# Editing a nanobody against a phage helix-turn-helix protein

A methionine in a loop of the target, a helix-turn-helix DNA binding domain protein from Caudoviricetes, lay against four side chains of the starting nanobody. From there the site spread across strands and onto helices.

Target: MPNDTVFDRDMNVVACKPSHEIERRLEAGRVPETWAYVLVGETKQVITVSEYANREKFAAVLKVVEEVLDRQTERPVKGQARRLYAQRMTKRIIDLI

Starting nanobody: EVQLVESGGGLVQAGGSLRLFCAASGFTFSFFGMAWLRQAPGKRREWVAYINNDGSTTYADSVRDRFTISRDNAKNTVSLQMNSLKPEDTAIYFCAALPGTSGYGIPDEKYVPHWGQGTQVTVSS

Co-folded model of the target and the binder:
Amino acid sequence: MPNDTVFDRDMNVVACKPSHEIERRLEAGRVPETWAYVLVGETKQVITVSEYANREKFAAVLKVVEEVLDRQTERPVKGQARRLYAQRMTKRIIDLI
Amino acid sequence: EVQLVESGGGLVQAGGSLRLFCAASGFTFSFFGMAWLRQAPGKRREWVAYINNDGSTTYADSVRDRFTISRDNAKNTVSLQMNSLKPEDTAIYFCAALPGTSGYGIPDEKYVPHWGQGTQVTVSS
């Protein structure tokens, strides 16, 4: 499993660690405020620290949102519009809980 | 120091085409997504196009099928091909480096660390 890379707001590397170590620090609230973005080694995606902290919860909620969208029968939303809608709805749900 | 320098703007007739360029330096370009945003007079800055570090693209509805974003990681550049231009495309266009959108839709503008001066695009009718 590749390490994940942490950047500050100026895009400087400030840490490079296994995901479980970054997650442990986030759960414990011991993350410097300078931590802004994370390059996820497995997916090669740069996401915010907030998105990183919530990524498993986000994936689970997104799956449910997509299942609801897939049960629509009259005018299913497709393509980019469906993807953006599902992601935005998921974020709203995560922000409430 | 992160620097983003936009170029290629100008005056063009409606229906015409224009290609914008953004030169990036001071960070590991290939790790970040890149975006074009625009600001028309008296309006808030709005997202136009995004290209992730894996090459996947996302567009605002108003420019879909007319604009094409691309990147060259070897040259640290991102470009925006704008076709079938309309007067409502008139704006200052800005380049930005952004985190990905895999979890949260269009990236939040507040996470843009640096903005360039922008490049003016004016579409006459």
């Amino acid at each position: 499993m590749p390490n994940d890379t942490v950047f500050d707001r100026d895009m400087n590397v400030v840490a490079c660690k296994p995901s479980h170590e970054i997650e442990r620090r986030l759960e414990a609230g011991r993350v410097p405020e300078t931590w802004a973005y994370v390059l996820v080694g497995e997916t090669k995606q740069v996401i915010t620290v907030s998105e990183y902290a919530n990524r498993e919860k986000f994936a689970a909620v997104l799956k449910v949102v997509e299942e609801v969208l897939d049960r629509q029968t009259e005018r299913p939303v497709k393509g980019q519009a469906r993807r953006l809608y599902a992601q935005r709805m998921t974020k709203r749900i995560i922000d409430l809980i | 120091e992160v620097q983003l320098v936009e170029s290629g703007g100008g005056l063009v007739q409606a229906g015409g085409s224009l290609r914008l360029f953004c030169a990036a330096s001071g960070f590991t370009f290939s790790f970040f997504g890149m975006a074009w945003l625009r600001q028309a007079p008296g309006k808030r800055r709005e997202w136009v196009a995004y290209i992730n570090n894996d090459g996947s693209t996302t567009y605002a509805d108003s420019v879909r099928d007319r604009f094409t974003i691309s990147r060259d990681n070897a040259k640290n550049t991102v470009s925006l091909q704008m076709n079938s231009l309309k007067p409502e495309d008139t704006a200052i266009y800005f380049c930005a480096a952004l985190p990905g959108t895999s979890g949260y839709g269009i990236p939040d503008e507040k996470y843009v660390p640096h903005w360039g001066q922008g490049t003016q695009v004016t579409v006459s009718s």

Every structure and outcome here was computed, and none was measured in an assay. Each mutant was made from and compared with the working design, the best so far. Numbering runs sequentially along each chain rather than by an antibody scheme.

## Phe32 to Asp and Tyr104 to Ser

In the binder's CDR1, Phe32 rested against target Phe7, Met11, Tyr37 and Val46, while Tyr104 in CDR3 touched target Phe58. Together, the edits were predicted to be highly detrimental to binding. No reliable pose emerged, possibly because a charge now faced a greasy patch.

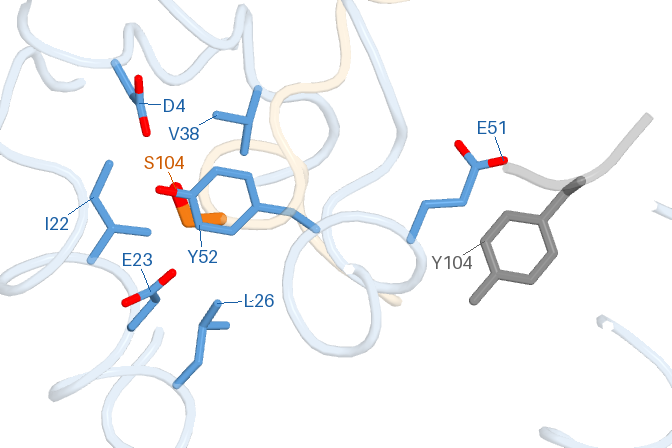
Tyr104 to Ser is overlaid on the earlier pose, with the old side chain gray, the new one orange and target residues, including Glu51 and Tyr52, blue. The close-ups each come from a single predicted structure, whose polar contacts are dashed; the text counts only contacts that most of the models share.

## Ser102 to Ile and Ile106 to Leu

In CDR3, the backbone of Ser102 hydrogen-bonded to target Gln87, and Ile106 touched target Leu84. With these edits, the modelled association improved, and the mutant became the working design.

Ile102 nestled against target Ile47, Glu51, Arg55 and Phe58, while Leu106 kept the Leu84 contact and bonded to Gln87 through its backbone. Elsewhere, binder Thr57 and His114 gained contacts, while Pro99, Tyr104 and Tyr111 lost some. Isoleucine plausibly covered nonpolar surface, including the carbon stems of charged residues, though neither edit was tested alone.

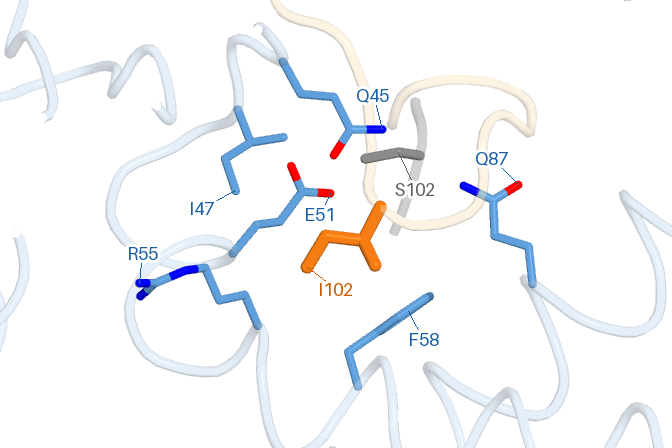
Ser102 to Ile is shown with target Ile47, Glu51, Arg55 and Phe58.

## Ile102 to Asn

This edit put an amide in place of the side chain touching target Ile47, Glu51, Arg55 and Phe58. It rendered the binder far less potent in the prediction. Asn102 touched only target Gln45, and hydrogen bonds elsewhere disappeared. Since the two side chains are similar in size, the patch probably favored hydrophobic character.

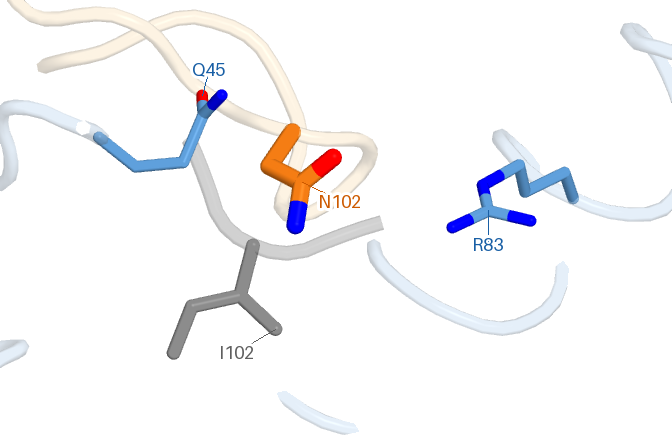
Ile102 to Asn appears near target Gln45 and Arg83, with the old binder overlaid on the new pose.

## Gly100 to Tyr and Ile102 to Val

Gly100 in CDR3 shared a backbone hydrogen bond with target Val46, next to the patch under binder Ile102. The pair was predicted to harm binding greatly, and the mutant could not be placed with confidence. Tyrosine may have crowded the backbone pairing, or valine may have been too short.

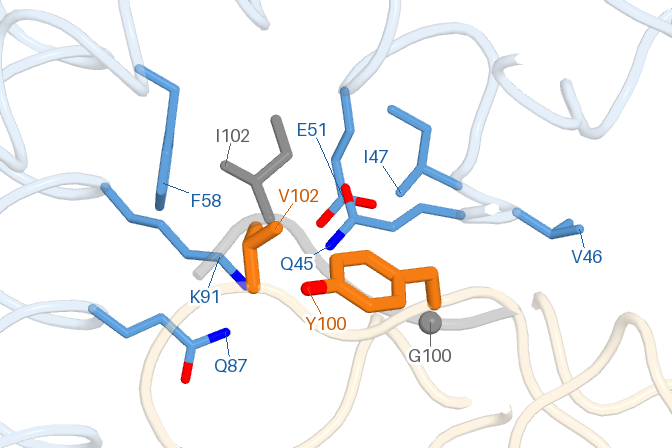
Gly100 to Tyr and Ile102 to Val are overlaid on the earlier pose near target Val46, Ile47 and Phe58.

## Phe32 to Asp

Binder Phe32, now edited alone, touched target Phe7, Met11 and Val46. With aspartate there, the computed association deteriorated sharply, leaving no dependable pose. This edit was therefore damaging by itself, probably because burying a carboxylate strips away its water without offering a partner.

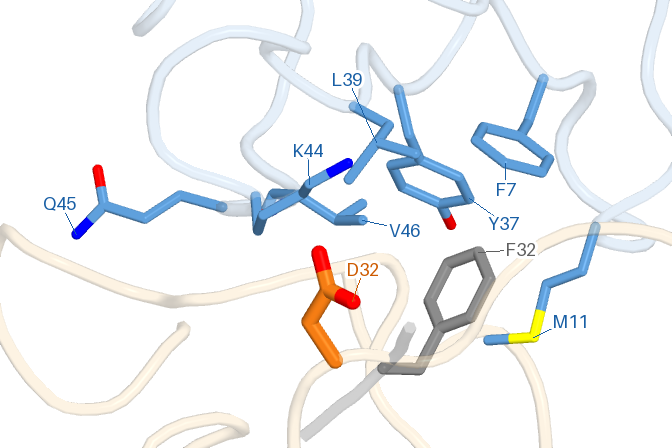
Phe32 to Asp is overlaid on the earlier pose beside target Phe7, Met11, Tyr37 and Val46.

## Phe31 to Tyr and Leu106 to Val

Phe31 in CDR1 lay against target Phe7 and Leu39, and binder Leu106 met target Leu84 and Gln87. The edits lowered predicted binding potency. Both new side chains kept the old packing partners, but the backbone bond to Gln87 vanished. Either that loss or a hydroxyl near nonpolar surface could have been responsible.

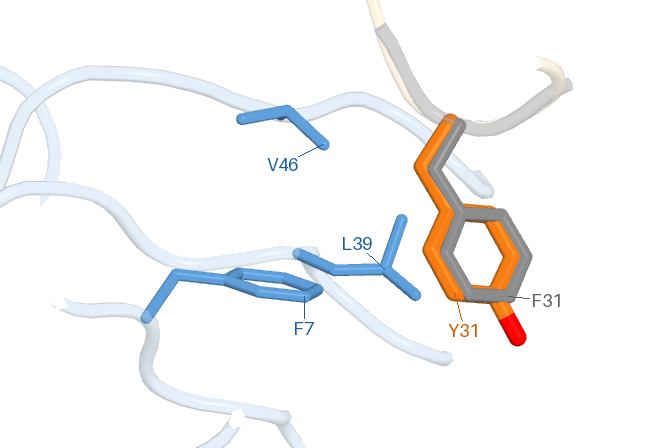
Phe31 to Tyr is shown with target Phe7, Leu39 and Val46.

## Phe32 to His and Ile102 to Ser

Binder Phe32 and Ile102 covered separate patches, around target Met11 and Phe58 respectively. Applied together, the edits were predicted to be very detrimental. No trustworthy complex formed in the model, consistent with the earlier polar replacements at each position.

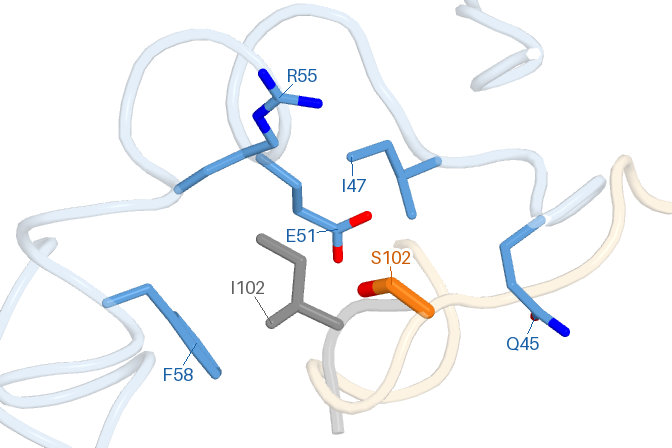
Ile102 to Ser is shown with target Ile47, Glu51, Arg55 and Phe58.

## Thr58 to Arg

Thr58 in CDR2 leaned on Gln80 and Leu84 of a target helix. With arginine, the modelled association became far worse and the pose uncertain. A long cationic side chain may have been cramped there, or repelled by target Arg83.

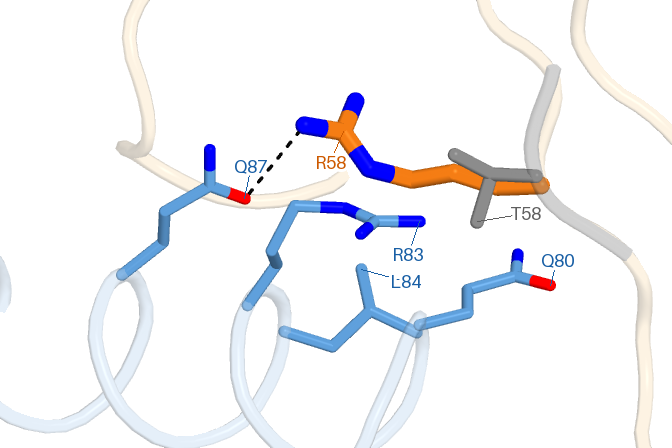
Thr58 to Arg is shown with target Gln80, Arg83, Leu84 and Gln87.

## Phe27 to Val

Phe27 in CDR1 was among the side chains surrounding target Met11. Valine left the binder with much lower predicted potency and no convincing pose. Methionine packs well against aromatic rings, and a short branched side chain probably could not supply that surface.

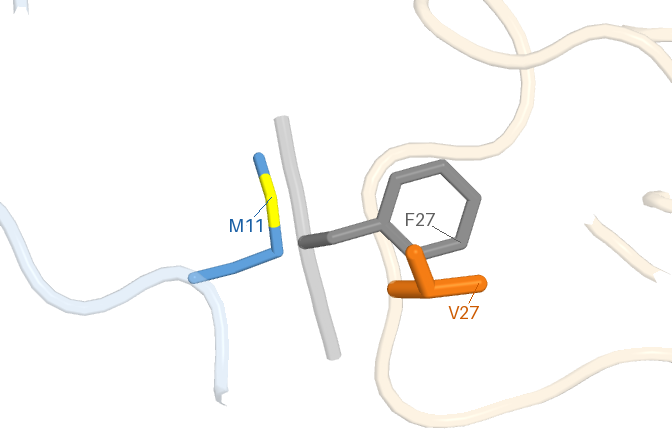
Phe27 to Val is shown beside target Met11.

## Gly100 to Ala and Thr101 to Ile

Binder Gly100 paired with the backbone of target Val46, while its neighbor Thr101 hydrogen-bonded to target Glu51 and Gln87. The edits were predicted to damage binding severely, and no reliable contacts could be read. Perhaps even a methyl group crowded position 100, but losing the threonine hydroxyl could equally have mattered.

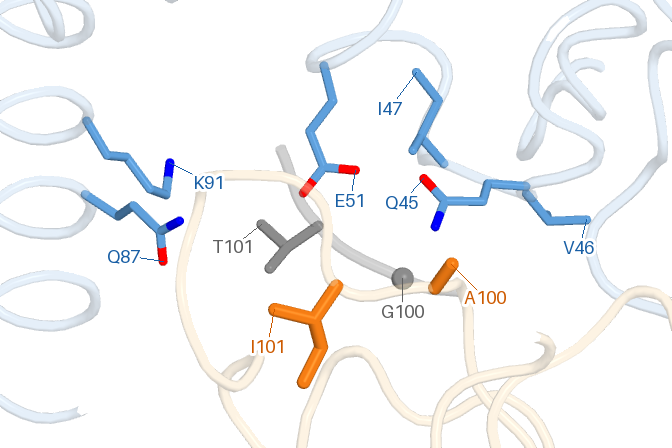
Gly100 to Ala and Thr101 to Ile are shown with target Val46, Glu51 and Gln87.

## Phe27 to Tyr and Tyr104 to His

Binder Phe27 touched target Met11, whereas Tyr104 by now only grazed target Arg83. With both edits, the predicted association improved, and they were carried into the working design.

Tyr27 stayed on Met11, His104 made a backbone hydrogen bond to Arg83, and binder Phe32 regained target Tyr37. Keeping a ring at 27 likely preserved what valine could not, and the smaller histidine may have settled better against the helix. Their contributions could not be separated.

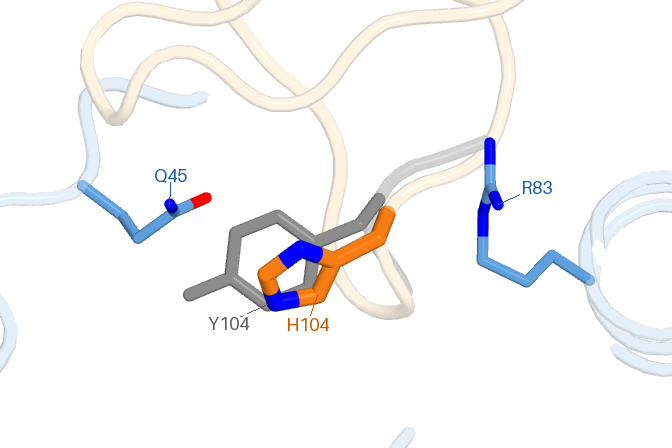
Tyr104 to His is shown with target Gln45 and Arg83.

## Phe31 to Val

The ring of binder Phe31 contacted target Phe7 and Leu39. Valine rendered the binder more potent in the model and joined the working design. Val31 kept both partners and added target Val46, although binder Leu106 slipped off target Leu84. A compact hydrophobic side chain apparently fitted these strands better than a ring.

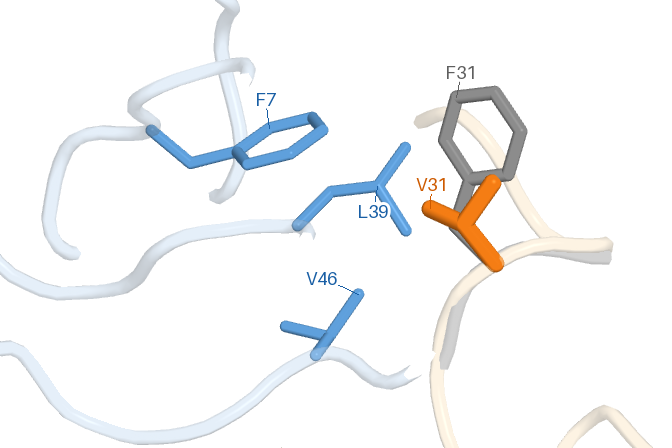
Phe31 to Val is shown with target Phe7, Leu39 and Val46.

## Thr58 to Val and Gly105 to Lys

Binder Thr58 touched target Gln80 and Leu84 and now hydrogen-bonded to Arg83, while Gly105 in CDR3 brushed target Leu84 and Gln87. This combination was predicted to be strongly detrimental.

Val58 retained only Leu84, Lys105 reached target Lys91, and binder Thr57 and Tyr59 lost their backbone bonds to the helix. Valine resembles threonine in shape but lacks its hydroxyl, which may have steadied CDR2. Repulsion between the lysines was another possibility.

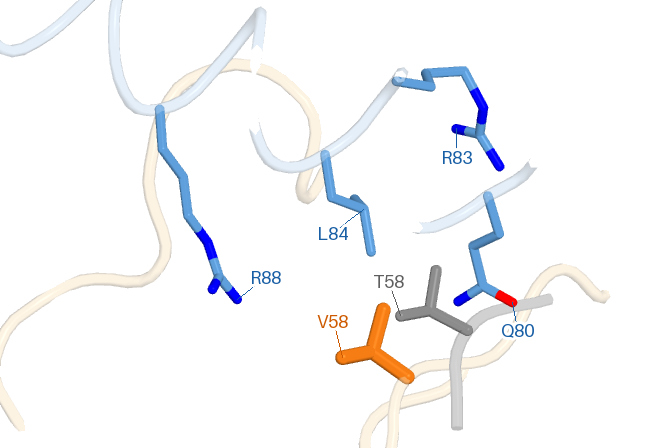
Thr58 to Val is shown with target Gln80, Arg83, Leu84 and Arg88.

## Phe32 to Ile and Gly105 to Lys

Binder Phe32 bridged target Phe7, Met11, Tyr37 and Val46, and Gly105 skimmed the target helix. With these edits, the computed association fell steeply, and no pose was credible. Isoleucine may have lacked the ring's reach, although Lys105 had also featured in the previous loss.

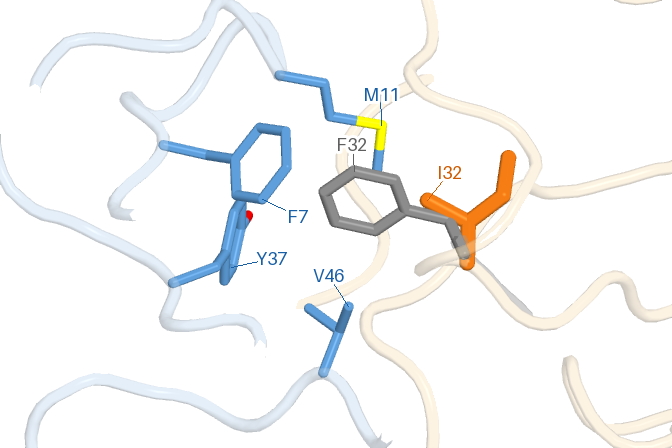
Phe32 to Ile is overlaid on the earlier pose beside target Phe7, Met11, Tyr37 and Val46.

## Asn53 to Thr and His114 to Lys

Asn53 in CDR2 hydrogen-bonded to target Gln45 and the Lys44 backbone. His114 in CDR3 bonded to the backbone of target Arg9 and touched Met11. The edits made the binder less potent by prediction. Neither new residue held a stable contact, and binder Asn52 lost its bond to Gln45. New contacts from binder positions 99, 101 and 102 apparently did not compensate.

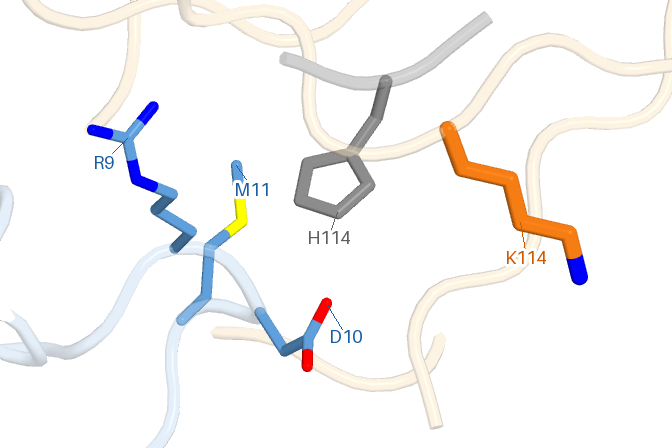
His114 to Lys is shown with target Arg9, Asp10 and Met11.

## Val31 to Arg and Gly105 to Thr

Binder Val31 sat on target Phe7, Leu39 and Val46, while Gly105 made only glancing contact with the target helix. The edits were predicted to be very harmful to binding, and the pose was unresolved. Arginine probably suited the nonpolar patch poorly, though CDR3 may also have needed glycine's flexibility.

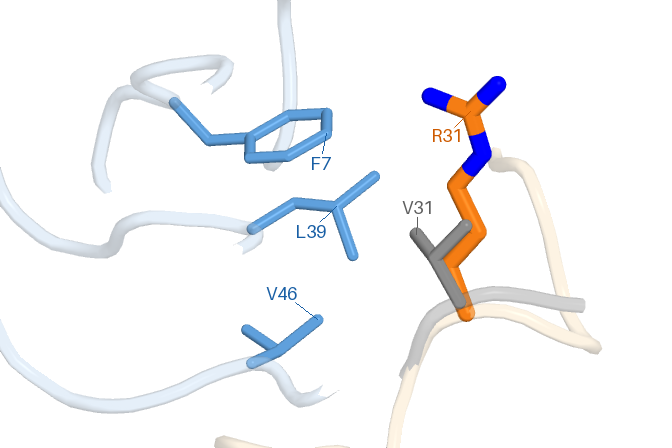
Val31 to Arg is shown with target Phe7, Leu39 and Val46.

## What the predictions favored

The best design overall carried Phe27 to Tyr, Phe31 to Val, Ser102 to Ile, Tyr104 to His and Ile106 to Leu. Its predicted binding was far better than that of the starting nanobody, with moderate confidence in the modelled interface.

Final nanobody: EVQLVESGGGLVQAGGSLRLFCAASGYTFSVFGMAWLRQAPGKRREWVAYINNDGSTTYADSVRDRFTISRDNAKNTVSLQMNSLKPEDTAIYFCAALPGTIGHGLPDEKYVPHWGQGTQVTVSS

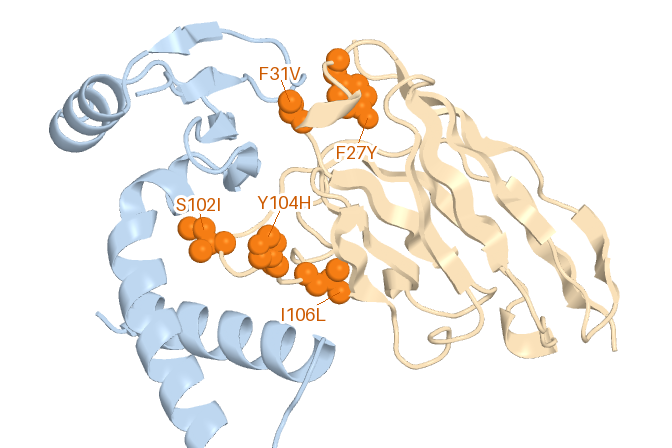
The final complex is shown with the target pale blue, the binder pale orange and the edited side chains as orange spheres.

The predictions favored covering two hydrophobic patches. Around target Phe7, Met11 and Val46, that meant aromatic rings at binder positions 27 and 32 and a compact valine at 31. Against target Ile47 and Phe58, it meant isoleucine at 102.

The favored design also held hydrogen bonds through Asn53, Thr58, His114 and the backbones of Gly100 and His104, although the evidence for these came mostly from paired edits. The clearest things to avoid were a negative charge at 32, a polar side chain at 102, a small one at 27 and arginine at 58. Every mutant that replaced Gly100 or Gly105 was also predicted to bind far worse, but always alongside another edit.